The target is a phage tail protein from Entomomonas moraniae.

Target sequence: MVAIEGILPYPIKYEGKLFKPPPDTPWIEIKHIPTTTEPLQTVEKLGGILQIDINHPLDTSAPKLLEDADKVKARLRPHVRFEYNGQSFTVRKVDYSQILIKDNYNVIHLSIYYKATINF

Starting minibinder sequence: SAEVEFMRKIFRVMRRNGATDLVKEIVKMYRARGMNDVADAVEAGYKKDSESIFRRLYNAFKKAGMSPYEGVKELLNKLASWLLEQMLKHPNQ

The predicted pose of the binder on its target:
Amino acid sequence: MVAIEGILPYPIKYEGKLFKPPPDTPWIEIKHIPTTTEPLQTVEKLGGILQIDINHPLDTSAPKLLEDADKVKARLRPHVRFEYNGQSFTVRKVDYSQILIKDNYNVIHLSIYYKATINF
Amino acid sequence: SAEVEFMRKIFRVMRRNGATDLVKEIVKMYRARGMNDVADAVEAGYKKDSESIFRRLYNAFKKAGMSPYEGVKELLNKLASWLLEQMLKHPNQ
Repeated sequence: MVAIEGILPYPIKYEGKLFKPPPDTPWIEIKHIPTTTEPLQTVEKLGGILQIDINHPLDTSAPKLLEDADKVKARLRPHVRFEYNGQSFTVRKVDYSQILIKDNYNVIHLSIYYKATINF
Repeated sequence: SAEVEFMRKIFRVMRRNGATDLVKEIVKMYRARGMNDVADAVEAGYKKDSESIFRRLYNAFKKAGMSPYEGVKELLNKLASWLLEQMLKHPNQ
């Protein structure tokens, strides 16, 4: 499985990091919204939303932005599982926004709903 | 207390995964909020798995006006976010 940084050839802004969006090339933003509901149980199952925003310059055609979104969805489709040192995250659902104009970019928002197991 | 036990579990996962950068970010976050007793206890708890250190962390949360349950939830969410970020960067780990 290829890391998210290898799916598209664009620079990525991670949440909480200093980043200057390029004015004339595409870029990606990643945000994480955990929705932990029962943290004090013996076996923890966590949920959350991984938000991936694909930003294209305004002169970029809609099909090209949609093509990029499809590449990400193909890698992060429902039931895909990621592992790191015995922890796992499983994709439950993927939602797209419509194409939106935000600042100087065409943007599509992918919302990836996931389930995670952390072994304590 | 249940919160102390779970704080210890969270920190064991952090140590097991070598999450030094995450701990530094958490410490910086609490210092920026003026919660220096919490930040000090987080640093100490990453270094050593000691009930007295995690009781200190518990009490530091209370002193800062954050319930220890909310403190556990915040720490767990930080760990989950960090783990997910590692998976996105290194999916074969």

All structures and binding effects here are computed estimates that only experiments could confirm.

We begin with the binder swaps Phe6Met, Val72Ile and Leu84Phe. Phe6, in the first helix, rests on the target's Pro39, Leu40 and Phe120. In the fifth helix, Val72 touches target Pro39, and Leu84 sits among target His32, Leu50, Phe89 and Tyr114. The design scores about level with the start, which remains our parent sequence. Met6 trades target Pro39 for Glu44, Ile72 keeps its partner, and Phe84 loses target His32. The extra bulk at 72 and 84 reaches nothing new.

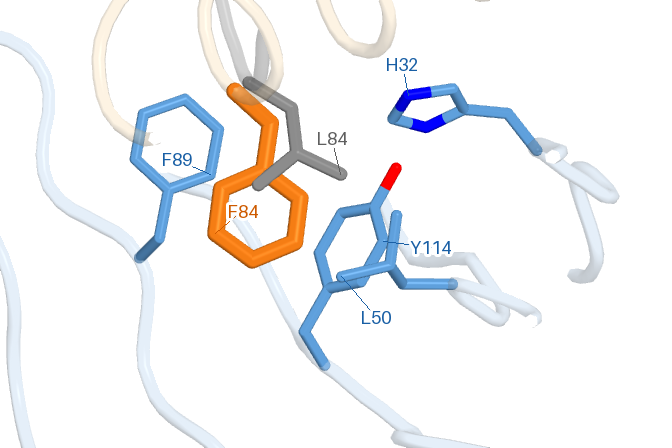
Leu84Phe, with the old side chain in gray, the new one in orange, and target His32, Leu50, Phe89 and Tyr114 in blue. These views use one predicted model apiece and draw its polar contacts as dashes; a bond that most other predictions lack is treated as absent in the text.

Next come Glu5Asp, Tyr69Thr and Ala80Gln. The binder's Glu5 has no steady partner, Tyr69 lies on target Pro39 and Leu40, and little Ala80 only grazes the target's strands. The calculation favors this design, and it becomes the parent sequence. Gln80 hydrogen-bonds to the target's Tyr114 and Gly47 backbone and leans on its Ile118. Asp5 stays out of contact, and Thr69 largely withdraws. An amide long enough to reach those polar groups is a plausible explanation, though the swaps are not tested separately.

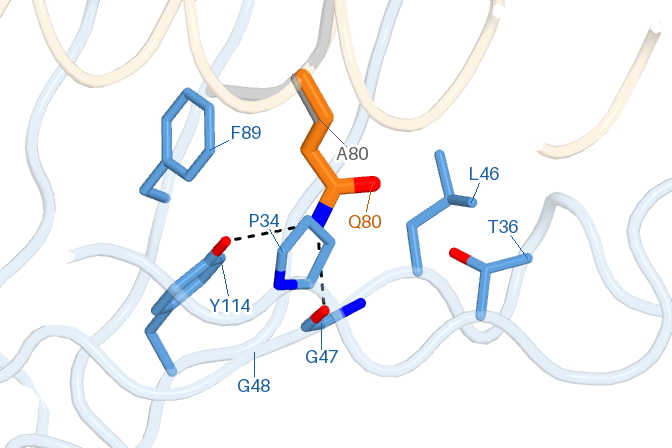
Ala80Gln near target Thr36, Gly47 and Tyr114.

Now take Ala2Arg, Phe6Met and Asn77Asp. Ala2 just brushes target Leu40, Phe6 covers target Pro39, Leu40, Val43 and Phe120, and Asn77 meets target Pro34. Predicted binding is essentially unchanged, so we keep the parent sequence. Arg2 settles on Leu40, Met6 touches target Leu40, Thr42 and Phe120, and Asp77 still meets Pro34. Gains and losses along this target loop may simply balance.

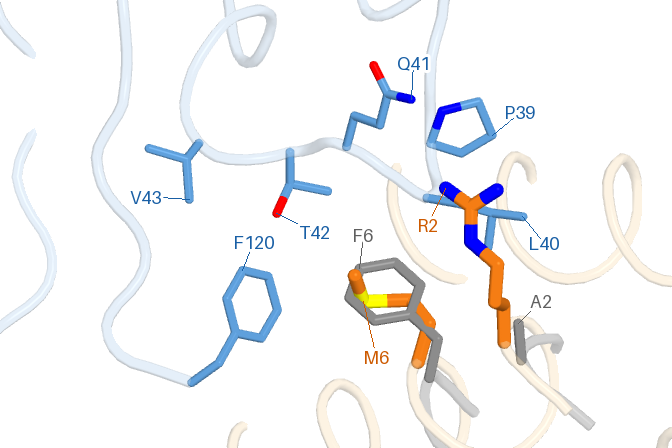
Phe6Met and Ala2Arg beside target Pro39, Leu40, Thr42 and Phe120.

Suppose we combine Phe6Met and Leu84Phe with Gln80Glu. Phe6 starts on the target's Leu40 loop, Leu84 on its strands, and Gln80 bonded to its Gly47 and Tyr114. This design scores below the parent sequence. Met6 covers less of the loop, Phe84 keeps the leucine's partners, and Glu80 holds Tyr114 but loses the backbone bond. The other two swaps also appear in our neutral opening design, so suspicion falls on glutamate, which adds a charge and lacks glutamine's hydrogen-bond donor.

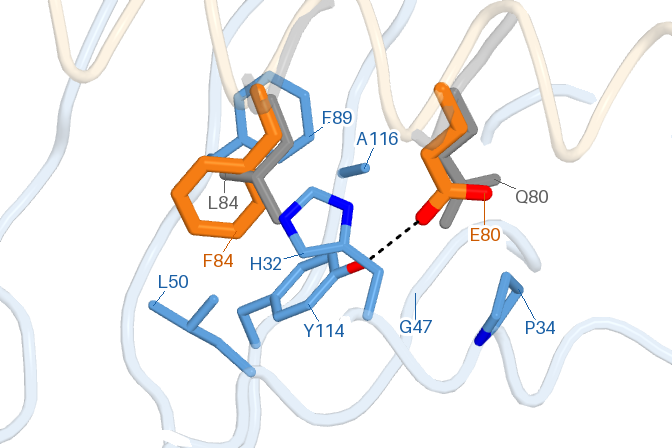
Gln80Glu and Leu84Phe among target His32, Gly47, Phe89 and Tyr114.

Ala2Arg and Phe6Met return, this time with His90Ser. Ala2 skims target Leu40, Phe6 lies on that loop and target Phe120, and His90, in the binder's tail, hardly reaches target Ala3. Together the swaps are predicted to boost binding, and all three enter the parent sequence. Arg2 lies against Leu40, Met6 touches Leu40 and Phe120, and Ser90 remains marginal. Since the same pair is neutral alongside Asn77Asp, either Ser90 helps or Asp77 masks a benefit. The contacts do not settle which.

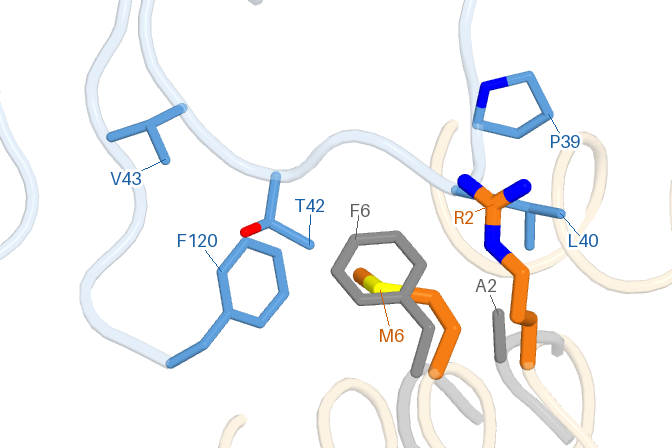
Phe6Met and Ala2Arg with target Pro39, Leu40, Val43 and Phe120.

From there we try Glu3Lys, Glu85Met and Ser90Val. Glu3 rests on target Leu40, Glu85 on target Tyr14, and Ser90 is at the fringe of target Ala3. The calculation disfavors the combination. Met85 adds target Ile30 and Val90 finds target Tyr84, but Lys3 has no lasting contact. The new hydrophobic contacts may be too little to repay that loss, or the removal of two negative charges.

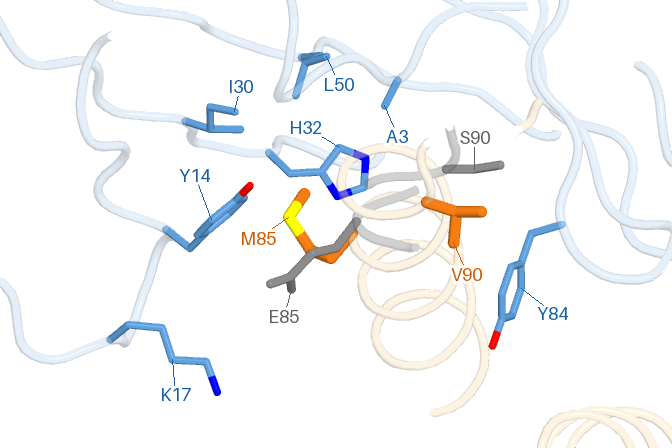
Glu85Met and Ser90Val with target Ala3, Tyr14, Ile30 and Tyr84.

Consider Arg2Pro, Gly18Asn and Leu83Arg. Arg2 touches target Leu40, Gly18 sits in a loop without a target partner, and Leu83 nestles among the target's Tyr84, Gln87, Phe89 and Ile118. The result scores far below the parent sequence. Arg83 hydrogen-bonds to Gln87 but leaves both aromatic rings, Pro2 scarcely reaches Leu40, and Asn18 stays unengaged. Binder Gln80 also loses its backbone bond. A charge in a largely hydrophobic site is the likeliest problem, although the other swaps may contribute.

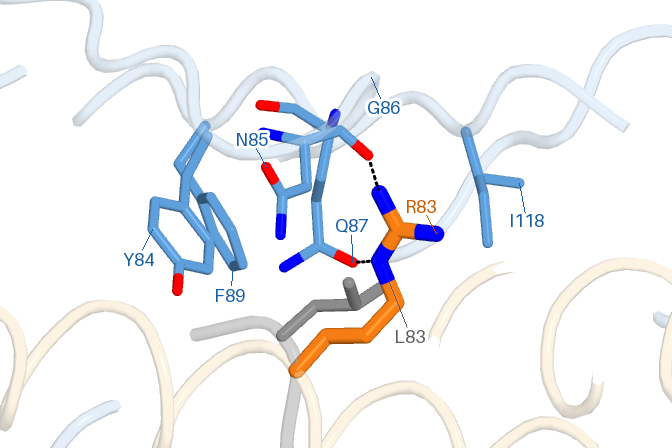
Leu83Arg among target Tyr84, Gln87, Phe89 and Ile118.

Here is a single swap, Leu84Tyr, where the binder's leucine meets target His32, Leu50, Phe89 and Tyr114. It is predicted to diminish binding sharply. The tyrosine touches the very same residues, so the contacts alone do not explain the drop. Phenylalanine appears tolerated here in our opening design, which suggests that the hydroxyl is costly, perhaps because it is crowded or buried without a hydrogen-bond partner.

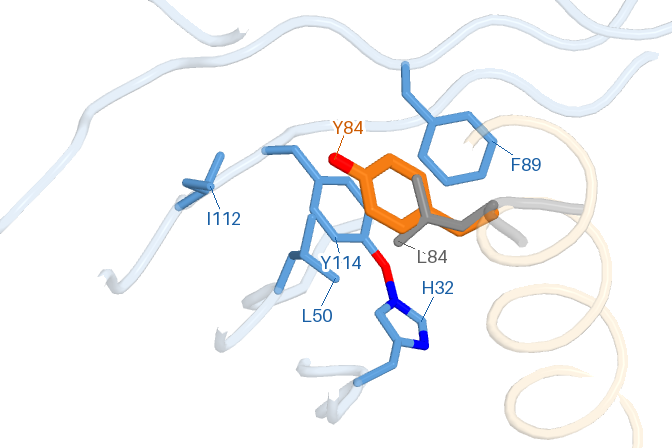
Leu84Tyr among target His32, Leu50, Phe89 and Tyr114.

We turn to Met6Phe, Asn77Leu and Gln93Met. Met6 touches target Leu40 and Phe120, Asn77 touches target Pro34, and the terminal Gln93 hovers near target Phe82 and Glu83. This design is disfavored by the calculation. Phe6 exchanges Leu40 for target Pro39, Leu77 finds no additional partner, and Met93 drifts free. Binder Val72 also loses Leu40. Poorer coverage of that leucine could matter, as could adding greasy side chains with nothing new to bury them against.

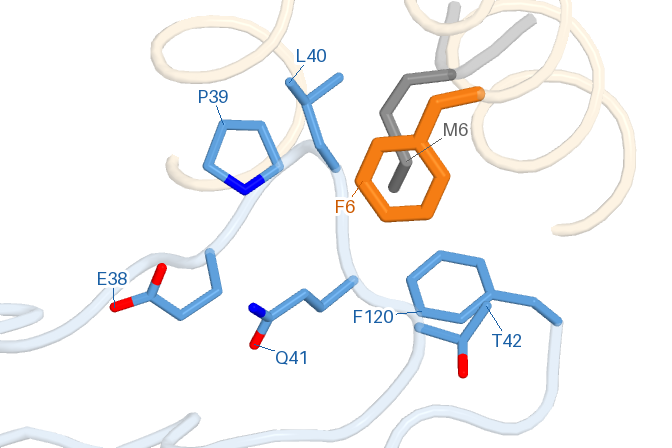
Met6Phe beside target Pro39, Leu40 and Phe120.

What about Glu3Phe alone? The binder's glutamate lies against target Leu40. With this swap, the design scores below the parent sequence. The ring makes only glancing contact with the leucine, so a hydrophobic neighbor does not guarantee a fit. Lysine also loses this contact, and both swaps remove a negative charge near the start of a helix, where it is generally stabilizing. Glutamate may therefore serve both the fold and the interface.

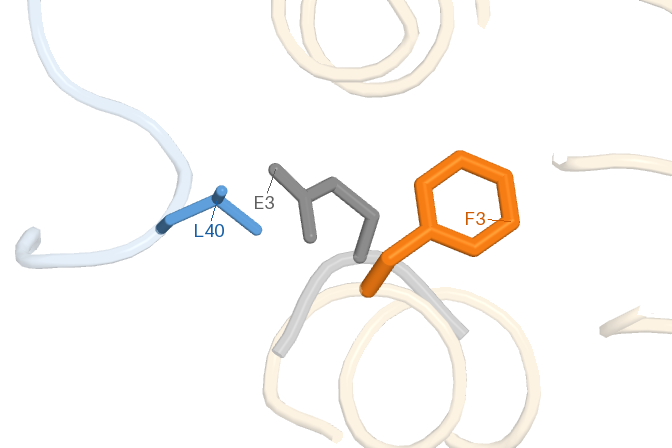
Glu3Phe next to target Leu40.

The next design carries Asn17Gln, Gln80Met and Gln93Asn. Asn17 hydrogen-bonds to target Asn85, Gln80 to target Thr36, Tyr114 and the Gly47 backbone, and Gln93 is only loosely engaged. The calculation has no real preference, and the parent sequence stays. Met80 gives up the hydrogen bonds and leans on target Leu46. Meanwhile Gln17 bonds to both the side chain and backbone of Asn85, and Asn93 forms hydrogen bonds with target Arg75 and Glu83. Those gains may offset a loss at position 80.

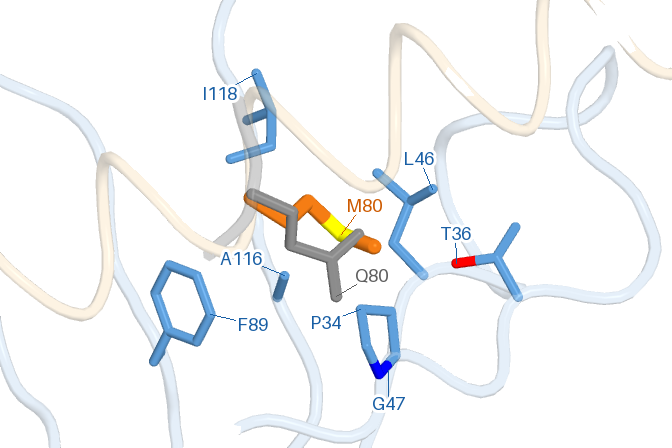
Gln80Met near target Thr36, Leu46 and Gly47.

Now we make Met6Ala, Arg16Lys and Gln93Ser. Met6 spans target Leu40 and Phe120, Arg16 hydrogen-bonds to the backbone of target Asn119, and Gln93 skims target Phe82 and Glu83. Predicted binding diminishes. Ala6 only grazes the target loop, Lys16 loses the hydrogen bond, and Ser93 has no steady partner. Each replacement is shorter, so lost reach is a reasonable reading, though we cannot divide the cost among them.

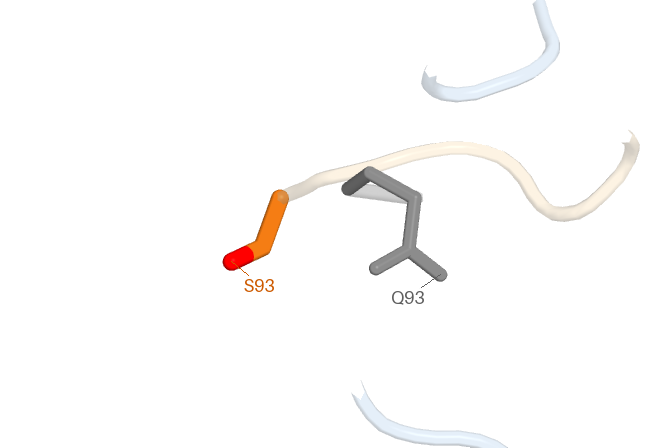
Gln93Ser, with the old binder laid onto the new pose and no target residue near enough to draw.

Val72Trp changes just one binder residue, a valine that currently touches target Leu40. The calculation disfavors it. Trp72 lies on target Pro39, while binder Lys73 loses that proline and binder Arg2 and Glu3 both leave Leu40. New contacts appear, including a salt bridge from Arg2 to target Glu38, but apparently do not compensate. The large ring seems to disturb the way its neighbors fit around this loop.

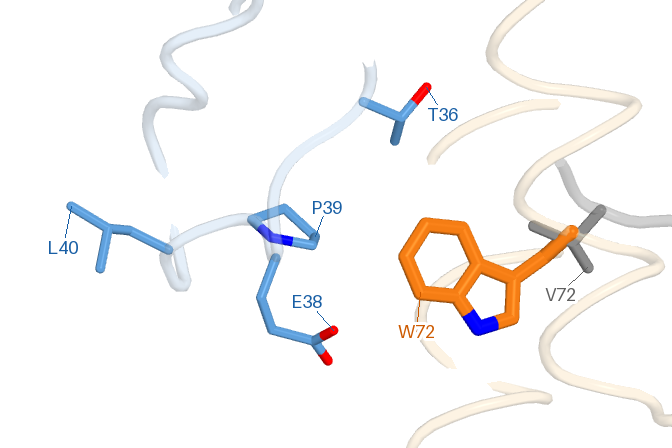
Val72Trp beside target Glu38, Pro39 and Leu40.

Let us look at Lys73Arg, Leu83Tyr and Ser90Leu. Lys73 rests on target Pro39, Leu83 on target Tyr84, Gln87, Phe89 and Ile118, and Ser90 lightly touches target Ala3. This combination is strongly disfavored. Arg73 keeps the proline and Leu90 reaches target Tyr84, but Tyr83 loses Phe89. Arginine at 83 loses that ring too, which hints that the site suits leucine's compact, nonpolar shape. Neither design isolates the position, however.

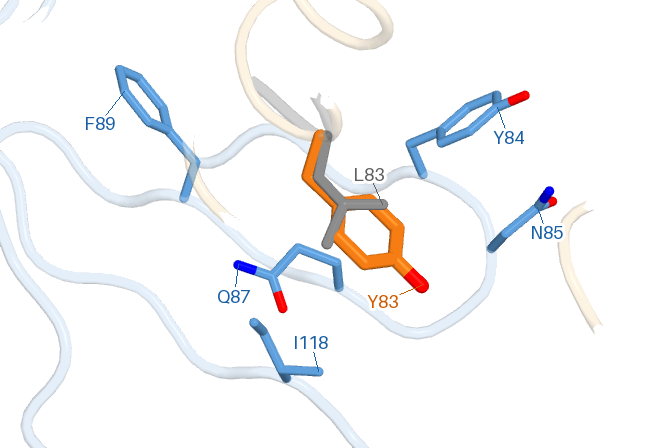
Leu83Tyr among target Tyr84, Gln87, Phe89 and Ile118.

Another design brings together Leu76Asn, Lys89Val and Pro91Trp. Leu76 contacts target Leu46 and Phe120, Lys89 lies along target Glu5 and Tyr14, and Pro91 brushes the target's amino terminus. It scores far below the parent sequence. Asn76 is left with faint contacts, Val89 retains only Tyr14, and Trp91 rests on target Ala3. Putting a polar amide in place of a leucine that meets hydrophobic partners probably accounts for part of the fall.

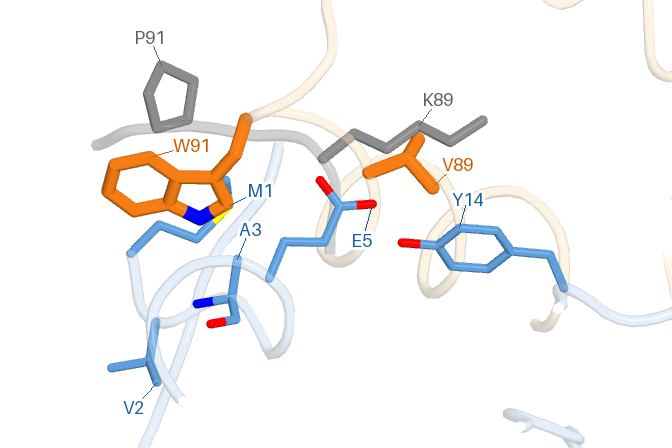
Pro91Trp and Lys89Val near target Ala3, Glu5 and Tyr14, with the old binder laid onto the new pose.

With Tyr58Arg we move to the binder's fourth helix, where the tyrosine has no steady contact with the target. This swap is predicted to boost binding, and it joins the parent sequence. Arg58 makes no steady contact either. Elsewhere, binder Asn17 regains a hydrogen bond to target Gln87. An indirect effect on the fold or its surface charge is possible, but the contacts offer no direct explanation.

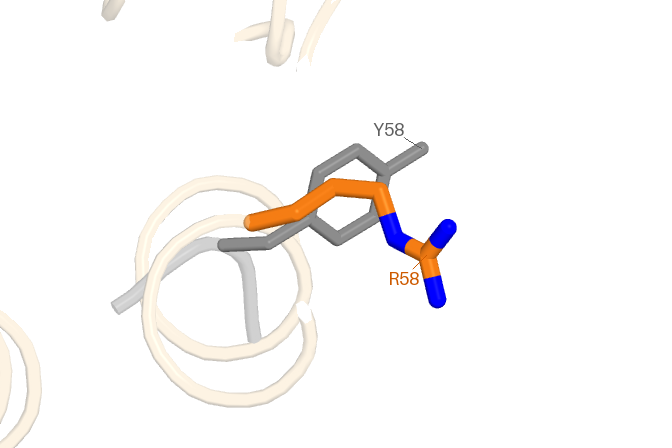
Tyr58Arg, with no target residue close enough to show.

Then we have Lys9Glu, Leu83Gln and Met87Gln. Lys9 lies on target Phe120. Leu83 and Met87 share target Tyr84, Gln87 and Phe89, with the methionine extending to target Phe82 and Glu83. The calculation heavily disfavors this design. It cannot place the binder reliably, so there are no new contacts to describe. Making two neighboring hydrophobic residues polar plausibly removes an anchor, and the charge reversal at position 9 may add to the cost.

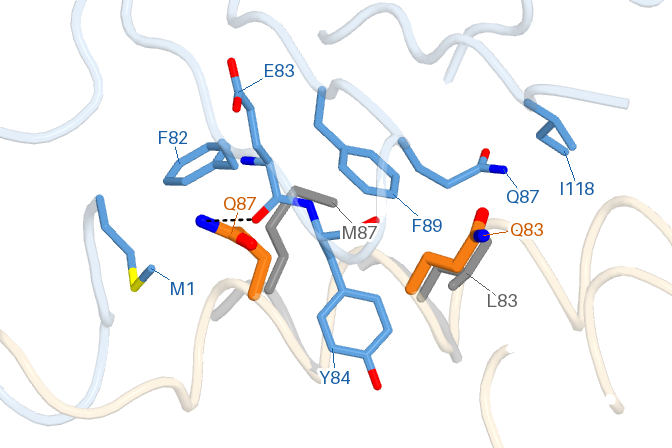
Met87Gln and Leu83Gln with target Phe82, Tyr84, Phe89 and Ile118.

Now consider Val13Ala, Glu85Tyr and Gln93Arg. Val13 touches target Ile118 and Phe120. Glu85 lies on target Tyr14 and forms a salt bridge with target Lys17, while Gln93 now rests on target Phe82 and bonds to the target's Glu83 backbone. The design scores below the parent sequence. Ala13 loses Ile118, and Arg93 lets go of both partners. Tyr85 keeps Tyr14 and hydrogen-bonds to target Glu15 and the His32 backbone, but gives up the salt bridge. The new bonds seem insufficient to cover these scattered losses.

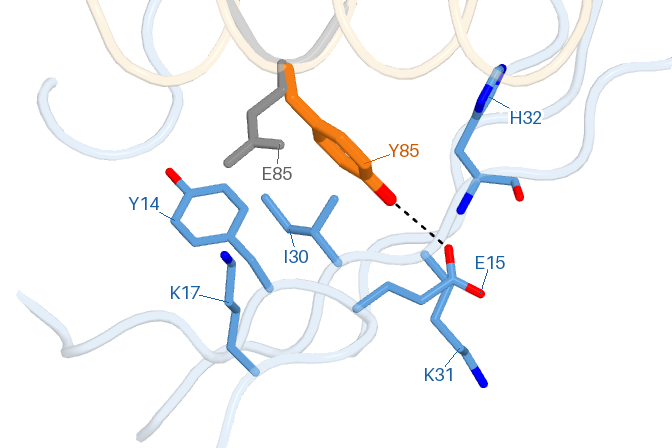
Glu85Tyr near target Tyr14, Glu15, Lys17 and His32.

The best design overall is therefore the parent sequence carrying Ala2Arg, Glu5Asp, Phe6Met, Tyr58Arg, Tyr69Thr, Ala80Gln and His90Ser. It scores far above the start, and its interface is predicted with confidence.

Final sequence: SREVDMMRKIFRVMRRNGATDLVKEIVKMYRARGMNDVADAVEAGYKKDSESIFRRLRNAFKKAGMSPTEGVKELLNKLQSWLLEQMLKSPNQ

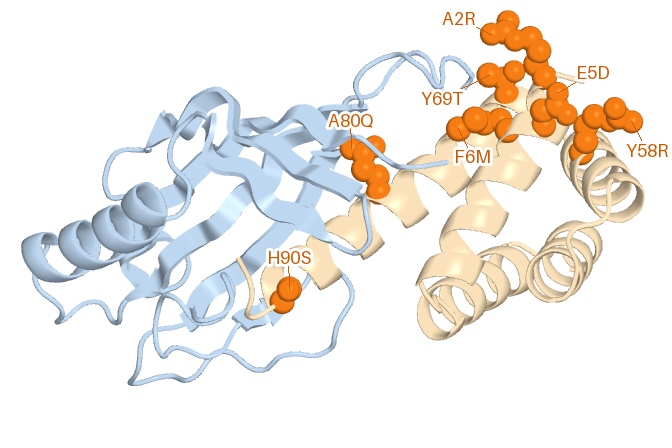
The final complex, with the target in pale blue, the binder in pale orange, and side chains that differ from the start as orange spheres.

So what does this target want? The predictions favor a helix that lays nonpolar side chains across the target's strands: binder Leu83, Leu84 and Met87 around target Phe89, flanked by Leu76 on target Pro39 and Phe120 and by Leu88, which also bonds backbone to backbone with target Ile4 and Glu5. They favor an amide at binder position 80, reaching target Thr36, Gly47 and Tyr114, and glutamate at 85 beside target Lys17. On the binder's first helix, the preferred set has Arg2, Glu3 and Met6 around target Leu40, Val13 against target Ile118 and Phe120, and Arg16 and Asn17 supplying hydrogen bonds. Arginine at binder position 58 is favored for reasons that remain unclear.

The clearest things to avoid in the binder, each tested alone, are tyrosine at 84, tryptophan at 72 and phenylalanine at 3. Designs with several swaps also argue against polar or charged replacements at 76, 83 and 87, and against shortening the first helix's contact residues. In these predictions, extra contacts at the rim seldom make up for disturbing the hydrophobic center.